# Redesigning a Two-Helix Minibinder, One Mutation at a Time

The target was a Peptidase M48 domain-containing protein, possibly shown here as a single domain.

Target sequence: MRITKELLKEKLLRWVWKFPQSLVALCLEGVTCSYSIQKGIDSRIFIINTLLPSSISLGDFIFIHPHSSEKSIKHELGHSKQSDILGPLYLIIIGIPSLLNNISLRLCRKVGIKWDYYKFYTERWANRLAGIT

The starting binder, our first parent, was a 93-residue minibinder.

Starting binder sequence: SELALLAFIYSFLDSVEIFLNNLAIIVIKRRIADYEDYMEEHKDDLDEEEKEEYKQAFLASVSIFLFMHNMMIPETRELKSLISLLQKELAAQ

Predicted complex (target, then binder):
């Protein structure tokens, strides 16, 4: 019975707070191919990937381009902190709306319309958590 | 009963983990195939230093994926066997 109880606890701990966004990160790495990996501050894992059009944060996994600016890296750390706060709700409250905001930016750029990307609540909150003005 | 529900939840999660390991096998087999196709396509174009660099990039790619996988999900026997086979084949070169 100890073994069964221990295994149940271990299963439940694996399916905890940040598992959904971590699973999306694993799938994203699976369909792309990363260049290298670096352990960062606060147990964050930086994954250097050139195939993605934008930097993306999913739980403790942060996908960035080579030579990303310090400001860009701090911004993604803000998104990683949002995962800490929101847990599984991160994908719904931050992930999908932030993706739509990015798509809107790209579409507006094509037609010459100015879109204030960092005014959107997902990006503004990430900047506040990272200490960026 | 309450115990029966917990046993069902445990079994369901275990089945999902097995399924995710099977997807991991597909990913790794695809990367192996891509590596082998590239090396065959360019076998006369690359010097030995370039071949070694690509081999190390391929191994890094597999290692990154496995690192992320293993942080979340325990490896099945089938996935461990694939990794072991890959290591043996590379050592034989």
């Amino acid at each position: 019975m100890r073994i069964t109880k221990e295994l149940l606890k271990e299963k439940l701990l694996r399916w905890v707070w940040k598992f959904p966004q971590s699973l999306v990160a694993l799938c994203l790495e699976g369909v792309t191919c990363s260049y290298s990996i670096q352990k960062g501050i606060d147990s964050r894992i930086f994954i250097i990937n050139t195939l993605l059009p934008s930097s993306i944060s999913l739980g403790d996994f942060i996908f960035i381009h080579p030579h990303s600016s310090e400001k860009s890296i701090k911004h993604e750390l803000g998104h990683s902190k949002q995962s800490d706060i929101l847990g599984p709700l991160y994908l719904i409250i931050i992930g999908i709306p932030s993706l739509l905001n990015n798509i809107s930016l790209r579409l507006c750029r094509k037609v010459g319309i100015k879109w204030d990307y960092y005014k959107f609540y997902t990006e503004r909150w990430a900047n506040r958590l990272a200490g960026i003005t | 009963s309450e115990l029966a529900l917990l046993a069902f939840i445990y079994s369901f999660l275990d089945s999902v983990e097995i399924f995710l390991n099977n997807l991991a096998i597909i990913v790794i087999k695809r990367r192996i195939a891509d590596y082998e196709d590239y090396m065959e396509e360019h076998k006369d174009d690359l010097d030995e230093e370039e071949k070694e660099e690509y081999k190390q990039a391929f191994l890094a790619s597999v290692s990154i994926f496995l690192f992320m996988h293993n942080m979340m999900i325990p490896e099945t026997r089938e996935l461990k066997s694939l990794i072991s086979l890959l290591q043996k084949e590379l050592a034989a070169q």

Every structure and every verdict on binding here was computed from a modeled interface; nothing was measured.

## 1. I64V

We begin on helix 2 of the binder. I64 lay against a mixed patch of the target: E29, S34, Y35, S36 and I37. The mutation trimmed this greasy side chain by one carbon.

Scoring of I64V against the target placed it above the parent, a plain predicted gain, so it became the new parent. V64 kept all five contacts, while the binder's A57 and A60 now touched Y35. Perhaps the smaller side chain eased the packing here, but the contacts alone don't settle it.

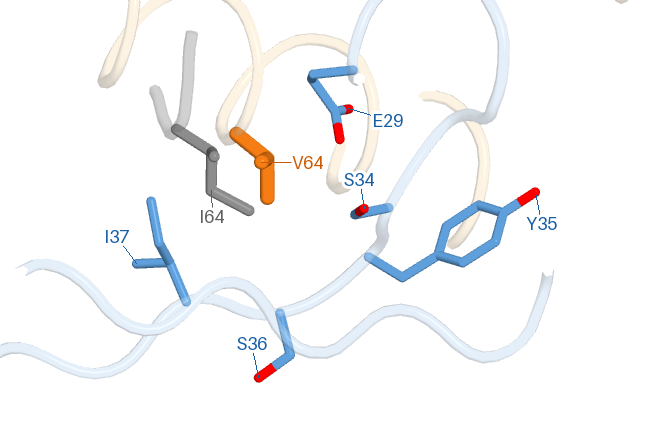
Close-up of I64V, with the old side chain in gray, the new one in orange, and target residues E29, S34, Y35, S36 and I37 in blue. The close-ups each come from a single predicted structure, whose polar contacts are dashed; the discussion ignores those that don't recur across predictions.

## 2. R31K

R31 sat towards the end of helix 1. In the parent its side chain formed a salt bridge with the target's E29, hydrogen-bonded to the backbone of E29 and G30, and touched C33. Lysine kept the positive charge in a different shape.

Seemingly, the R31K variant's predicted affinity for the target was lower than the parent's, and the parent stayed. K31 still hydrogen-bonded to the backbone of E29, and to that of T32, but the modeled salt bridge and the C33 contact were gone. The likely reason is that lysine, with a single amine, has fewer ways to hydrogen-bond than arginine.

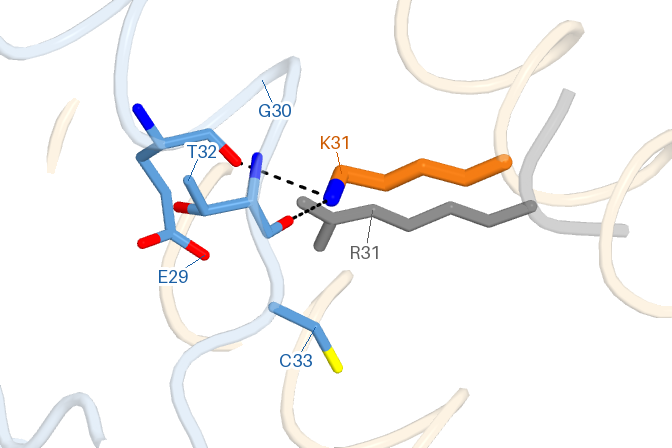
Close-up of R31K, with target residues E29, G30, T32 and C33 drawn.

## 3. E89Q

E89 lay near the far end of helix 2 and had no steady contact with the target in this parent. Glutamine is nearly the same size but carries no charge.

Once E89Q was made, the predicted interaction with the target was preserved as in the parent, which was kept. Q89 had no steady contact either. With nothing touching the target before or after, a level result is unsurprising.

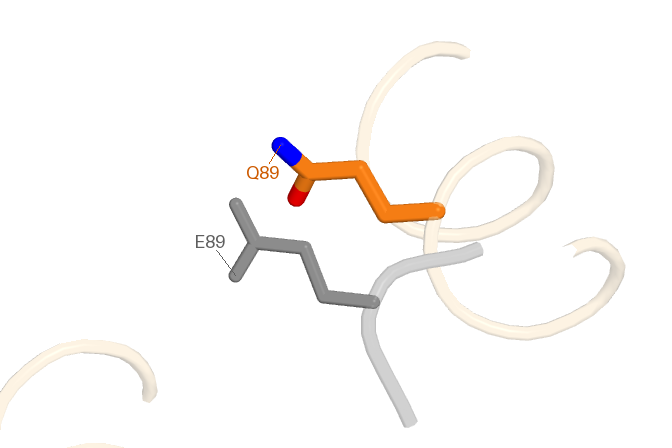
Close-up of E89Q, where no target residue is close enough to be drawn.

## 4. L13A

Back on helix 1, L13 rested against W15, a large aromatic residue of the target. Alanine left only a stub of that greasy side chain.

What was modeled in this case was L13A, and it appeared to impair binding to the target, so the parent stayed. A13 still reached W15, but the binder's M72 lost its touch on F61. Probably the shorter side chain simply covered less of the tryptophan's greasy surface.

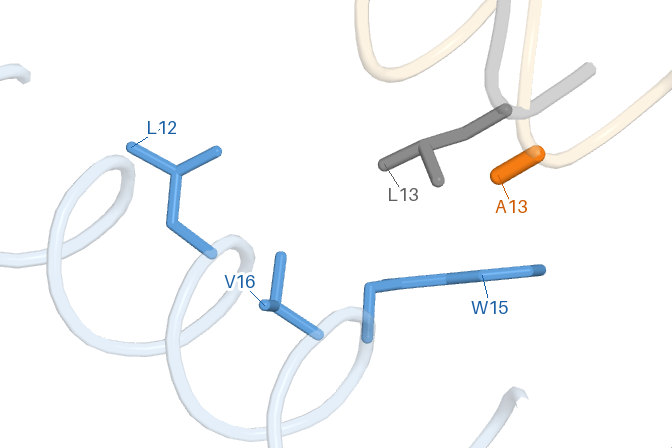
Close-up of L13A, with target residues L12, W15 and V16 drawn.

## 5. S61T

S61, on helix 2, was a small residue set against the target's Y35. Threonine kept the hydroxyl and added a methyl group.

Scoring of S61T against the target placed it far below the parent, which stayed. The model found no placement of this variant that could be trusted, so there are no new contacts to read. One possible inference is that even a single methyl was too much bulk beside Y35.

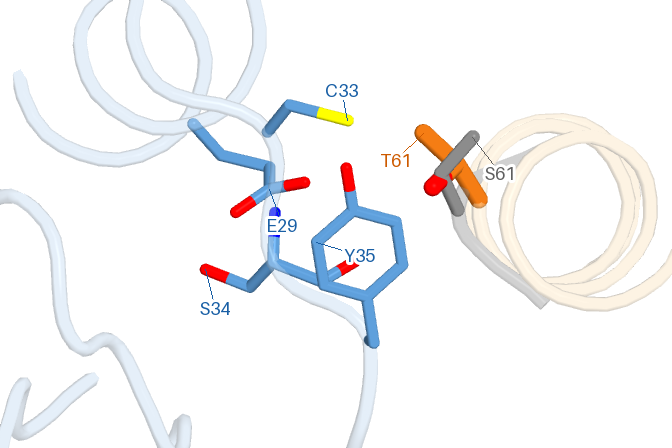
Close-up of S61T, laid onto the earlier design's pose, with target residues E29, C33, S34 and Y35 drawn.

## 6. E2Q

E2, at the start of helix 1, made a salt bridge with the target's K5. Glutamine removed the negative charge.

Seemingly, the E2Q variant's predicted affinity for the target was the same as the parent's, and the parent was kept. Q2 had no steady contact, and two contacts elsewhere, L13 with W15 and M72 with F61, also dropped out. The salt bridge therefore seems to have contributed little, perhaps because such charges are also well served by water.

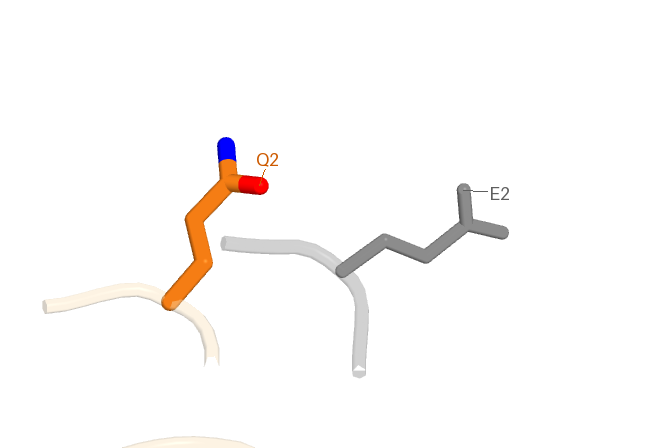
Close-up of E2Q, with the old binder laid onto the new pose and no target residue close enough to be drawn.

## 7. I9T

I9, on helix 1, touched the target's L12. Threonine is smaller and more polar.

Once I9T was made, the predicted interaction with the target was preserved as in the parent, which was not replaced. T9 no longer made steady contact with L12, and M72 again lost F61. The single greasy contact at I9 appears to have been dispensable.

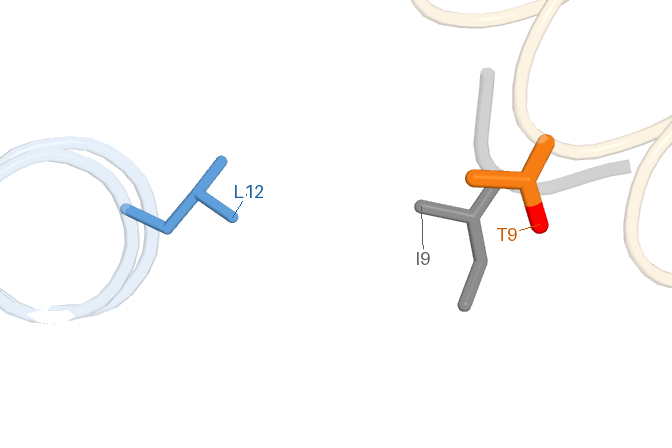
Close-up of I9T, with target residue L12 drawn.

## 8. V27S

V27 sat further along helix 1, against G30 of the target. Serine is about as small, but swaps greasy surface for a hydroxyl.

What was modeled in this case was V27S, and it appeared to impair binding to the target severely; the parent stayed. No dependable pose emerged. The likely cost was the loss of greasy surface, since size barely changed.

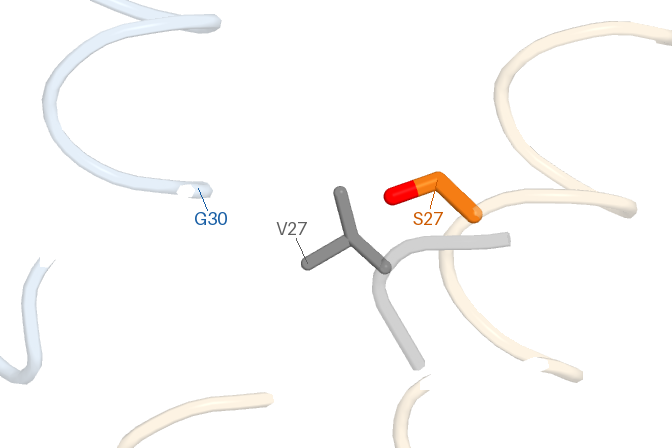
Close-up of V27S, with target residue G30 drawn.

## 9. R31L

Here we return to R31, with its salt bridge to E29, its hydrogen bonds to the backbone of E29 and G30, and its contact with C33. Leucine kept some bulk but had neither charge nor hydrogen-bonding groups.

Scoring of R31L against the target placed it far below the parent, which stayed. The modeled complex could not be placed reliably. Lysine at this position had been predicted worse, but by less, which fits the idea that positive charge matters here and that arginine supplies it best.

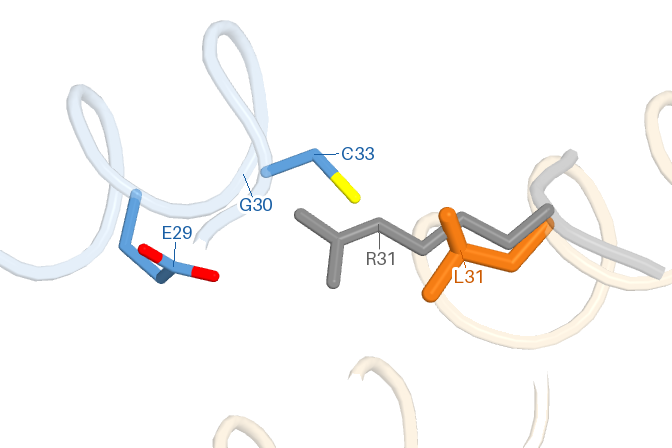
Close-up of R31L, laid onto the earlier design's pose, with target residues E29, G30 and C33 drawn.

## 10. Y10H

Y10, on helix 1, lay against the target's L8. Histidine is still aromatic, but smaller and more polar.

Seemingly, the Y10H variant's predicted affinity for the target was lower than the parent's, so the parent stayed. H10 made no steady contact. Elsewhere, F19 gained L23 and the binder's L23 gained L26, while L20 lost F19, M72 lost F61 and R31 lost its hydrogen bond to G30's backbone. A polar ring is probably a poor neighbor for leucine.

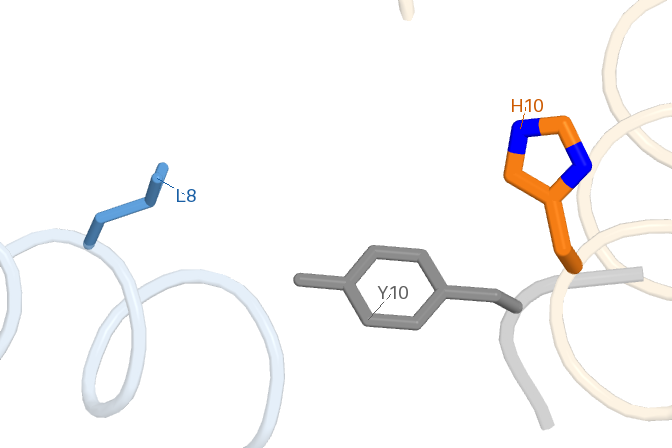
Close-up of Y10H, with target residue L8 drawn.

## 11. V27Y

V27, the residue beside G30, was mutated again, this time to tyrosine, a much larger aromatic side chain.

Once V27Y was made, the predicted interaction with the target was badly undermined, and the parent was retained. Again no believable pose was found. Taken with serine's failure in the model, this suggests a spot that wants a side chain both greasy and small.

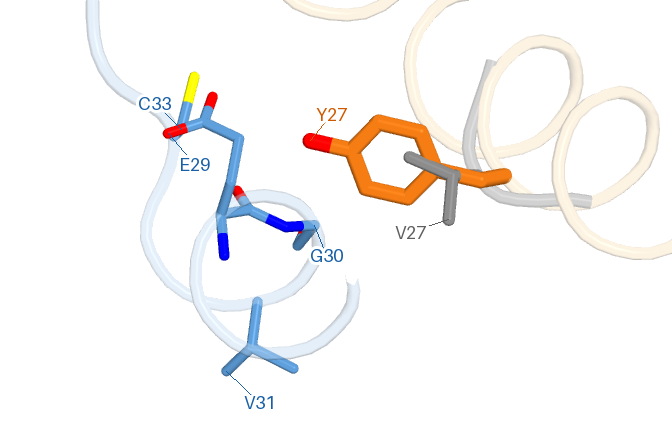
Close-up of V27Y, laid onto the earlier design's pose, with target residues E29, G30, V31 and C33 drawn.

## 12. V16K

V16, midway along helix 1, touched two aromatic residues of the target, W15 and F19. Lysine brought a long chain ending in a positive charge.

What was modeled in this case was V16K, and it appeared to impair binding to the target heavily, leaving the parent in place. The variant gave no reliable pose. Burying a charge against greasy aromatic surface is costly, and that is the likeliest explanation.

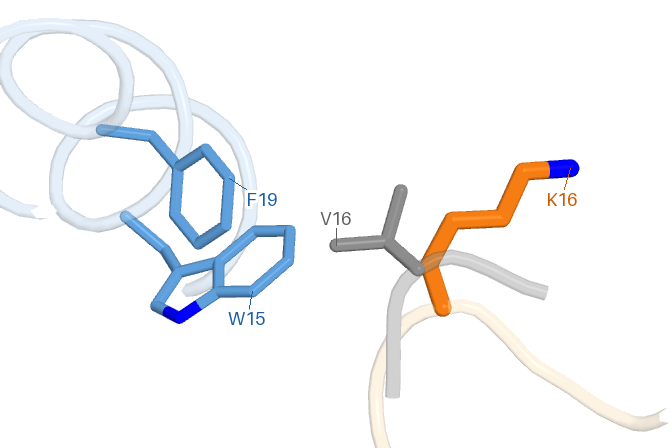
Close-up of V16K, laid onto the earlier design's pose, with target residues W15 and F19 drawn.

## 13. I9F

At I9, the neighbor of L12, phenylalanine offered a larger, aromatic, still greasy side chain.

Scoring of I9F against the target placed it level with the parent in predicted binding, so the parent stayed. F9 made no steady contact. Neither the polar threonine nor this bulkier ring shifted the prediction, so the position looks tolerant.

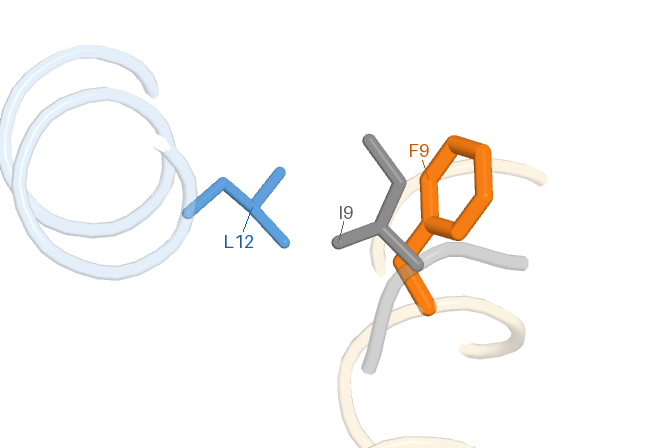
Close-up of I9F, with target residue L12 drawn.

## 14. Y10L

Y10 was revisited too. Leucine gave up the ring and hydroxyl that had rested against L8, but stayed greasy.

Seemingly, the Y10L variant's predicted affinity for the target was the same as the parent's, and the parent was kept. L10 made no steady contact, and L13 lost W15 while M72 lost F61. Histidine had also lost L8, yet was predicted worse, so that contact can't explain the difference; polarity may.

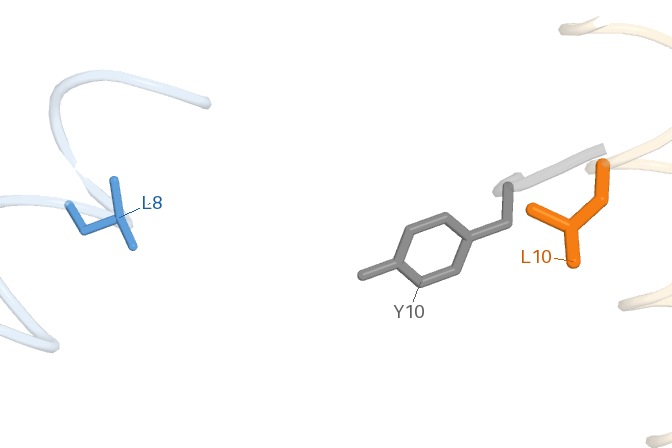
Close-up of Y10L, with target residue L8 drawn.

## 15. F67E

F67, on helix 2, lay across the target's I37, K39 and I45. Glutamate replaced a large greasy ring with a negative charge.

Once F67E was made, the predicted interaction with the target was greatly strengthened, and this variant became the new parent, carrying I64V and F67E together. E67 kept only I37. F12 now touched W15, and F19 reached L23 and C27. The negative charge may have suited the neighborhood of positive K39, but no salt bridge was modeled, so the contacts don't fully explain the size of the gain.

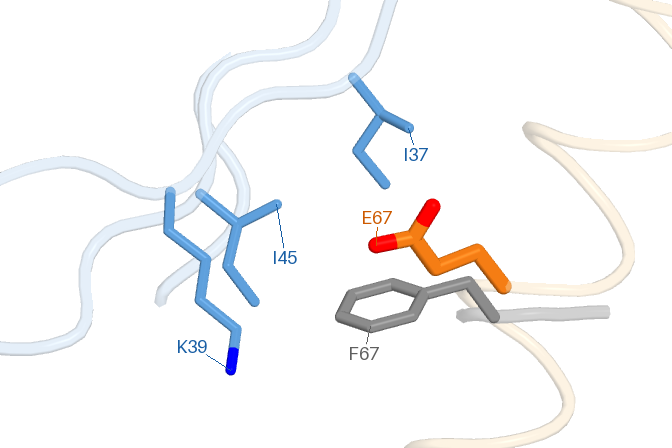
Close-up of F67E, with target residues I37, K39 and I45 drawn.

## 16. E89Q, on the new parent

The same mutation now met a different setting. In this parent, E89's side chain hydrogen-bonded to M1's backbone and to T4, and it also touched M1.

What was modeled in this case was E89Q, and it appeared to impair binding to the target severely; the parent stayed. Q89 made no steady contact. E2's salt bridge with K5 disappeared, as did the contacts of I9 with L12 and F12 with W15, while L20, I73 and M72's backbone picked up W15. Losing the negative charge probably weakened the hold on M1 and T4.

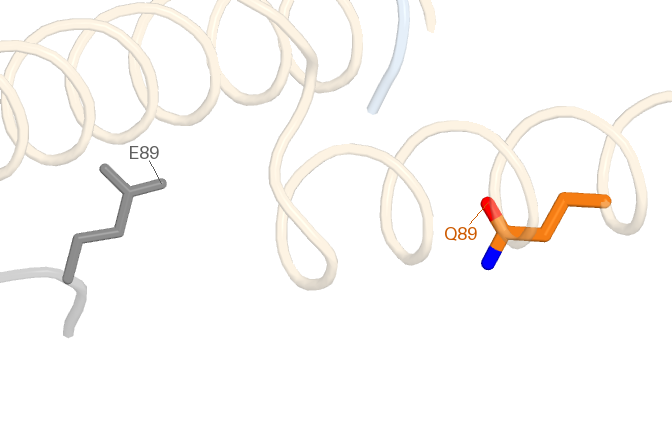
Close-up of E89Q on the later parent, with the old binder laid onto the new pose and no target residue close enough to be drawn.

## 17. L86F

L86, one turn before E89 on helix 2, touched T4 and K5. Phenylalanine was larger and aromatic.

Scoring of L86F against the target placed it level with the parent in predicted binding, and the parent stayed. F86 kept both contacts and added M1. The extra greasy reach seems to have brought no benefit.

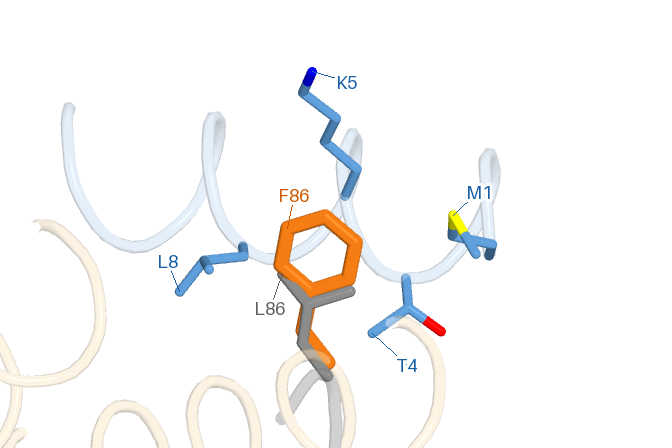
Close-up of L86F, with target residues M1, T4, K5 and L8 drawn.

## 18. I18D

I18, on helix 1, had no steady contact with the target. Aspartate made it small and negatively charged.

Seemingly, the I18D variant's predicted affinity for the target was the same as the parent's, which was kept. D18 touched nothing on the target either, though R30 lost its hydrogen bond to G30's backbone. A residue away from the interface can probably take such a change.

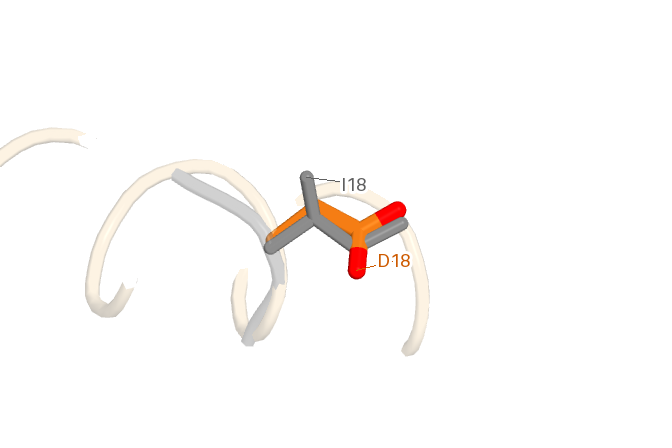
Close-up of I18D, where no target residue is close enough to be drawn.

## The best design

The overall best was the parent carrying I64V and F67E, predicted to bind far better than the starting design.

Final binder sequence: SELALLAFIYSFLDSVEIFLNNLAIIVIKRRIADYEDYMEEHKDDLDEEEKEEYKQAFLASVSVFLEMHNMMIPETRELKSLISLLQKELAAQ

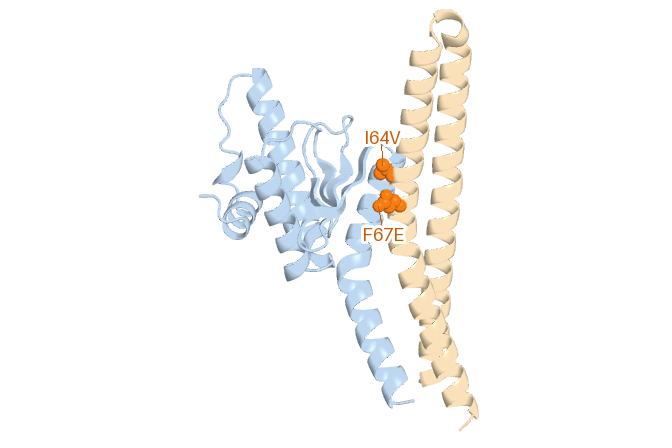
The whole final complex, with the target in pale blue, the binder in pale orange, and the side chains that differ from the start as orange spheres.

## What this target wants from a binder

The predictions favored a greasy face on helix 1 against the target's W15, F19 and G30. Position 13 favored leucine over alanine, position 16 valine over lysine, and position 27 a side chain both small and greasy, since serine and tyrosine both fared far worse. Position 31 favored arginine, facing E29: lysine was a poorer substitute and leucine a much poorer one.

On helix 2, position 61 favored serine over the slightly larger threonine beside Y35, and position 64 favored valine over isoleucine. Position 67 strongly favored glutamate over phenylalanine near I37 and K39, for reasons only partly visible. Position 89 favored glutamate once it reached M1 and T4; before that, glutamine did as well. M68, M72 and L79 also made several greasy contacts, but were never varied.

Positions 2, 9, 18 and 86 tolerated the changes tried, and position 10 accepted leucine but not histidine. What the predictions advise avoiding is charge against W15 and F19, added bulk beside Y35 or G30, and any loss of arginine opposite E29.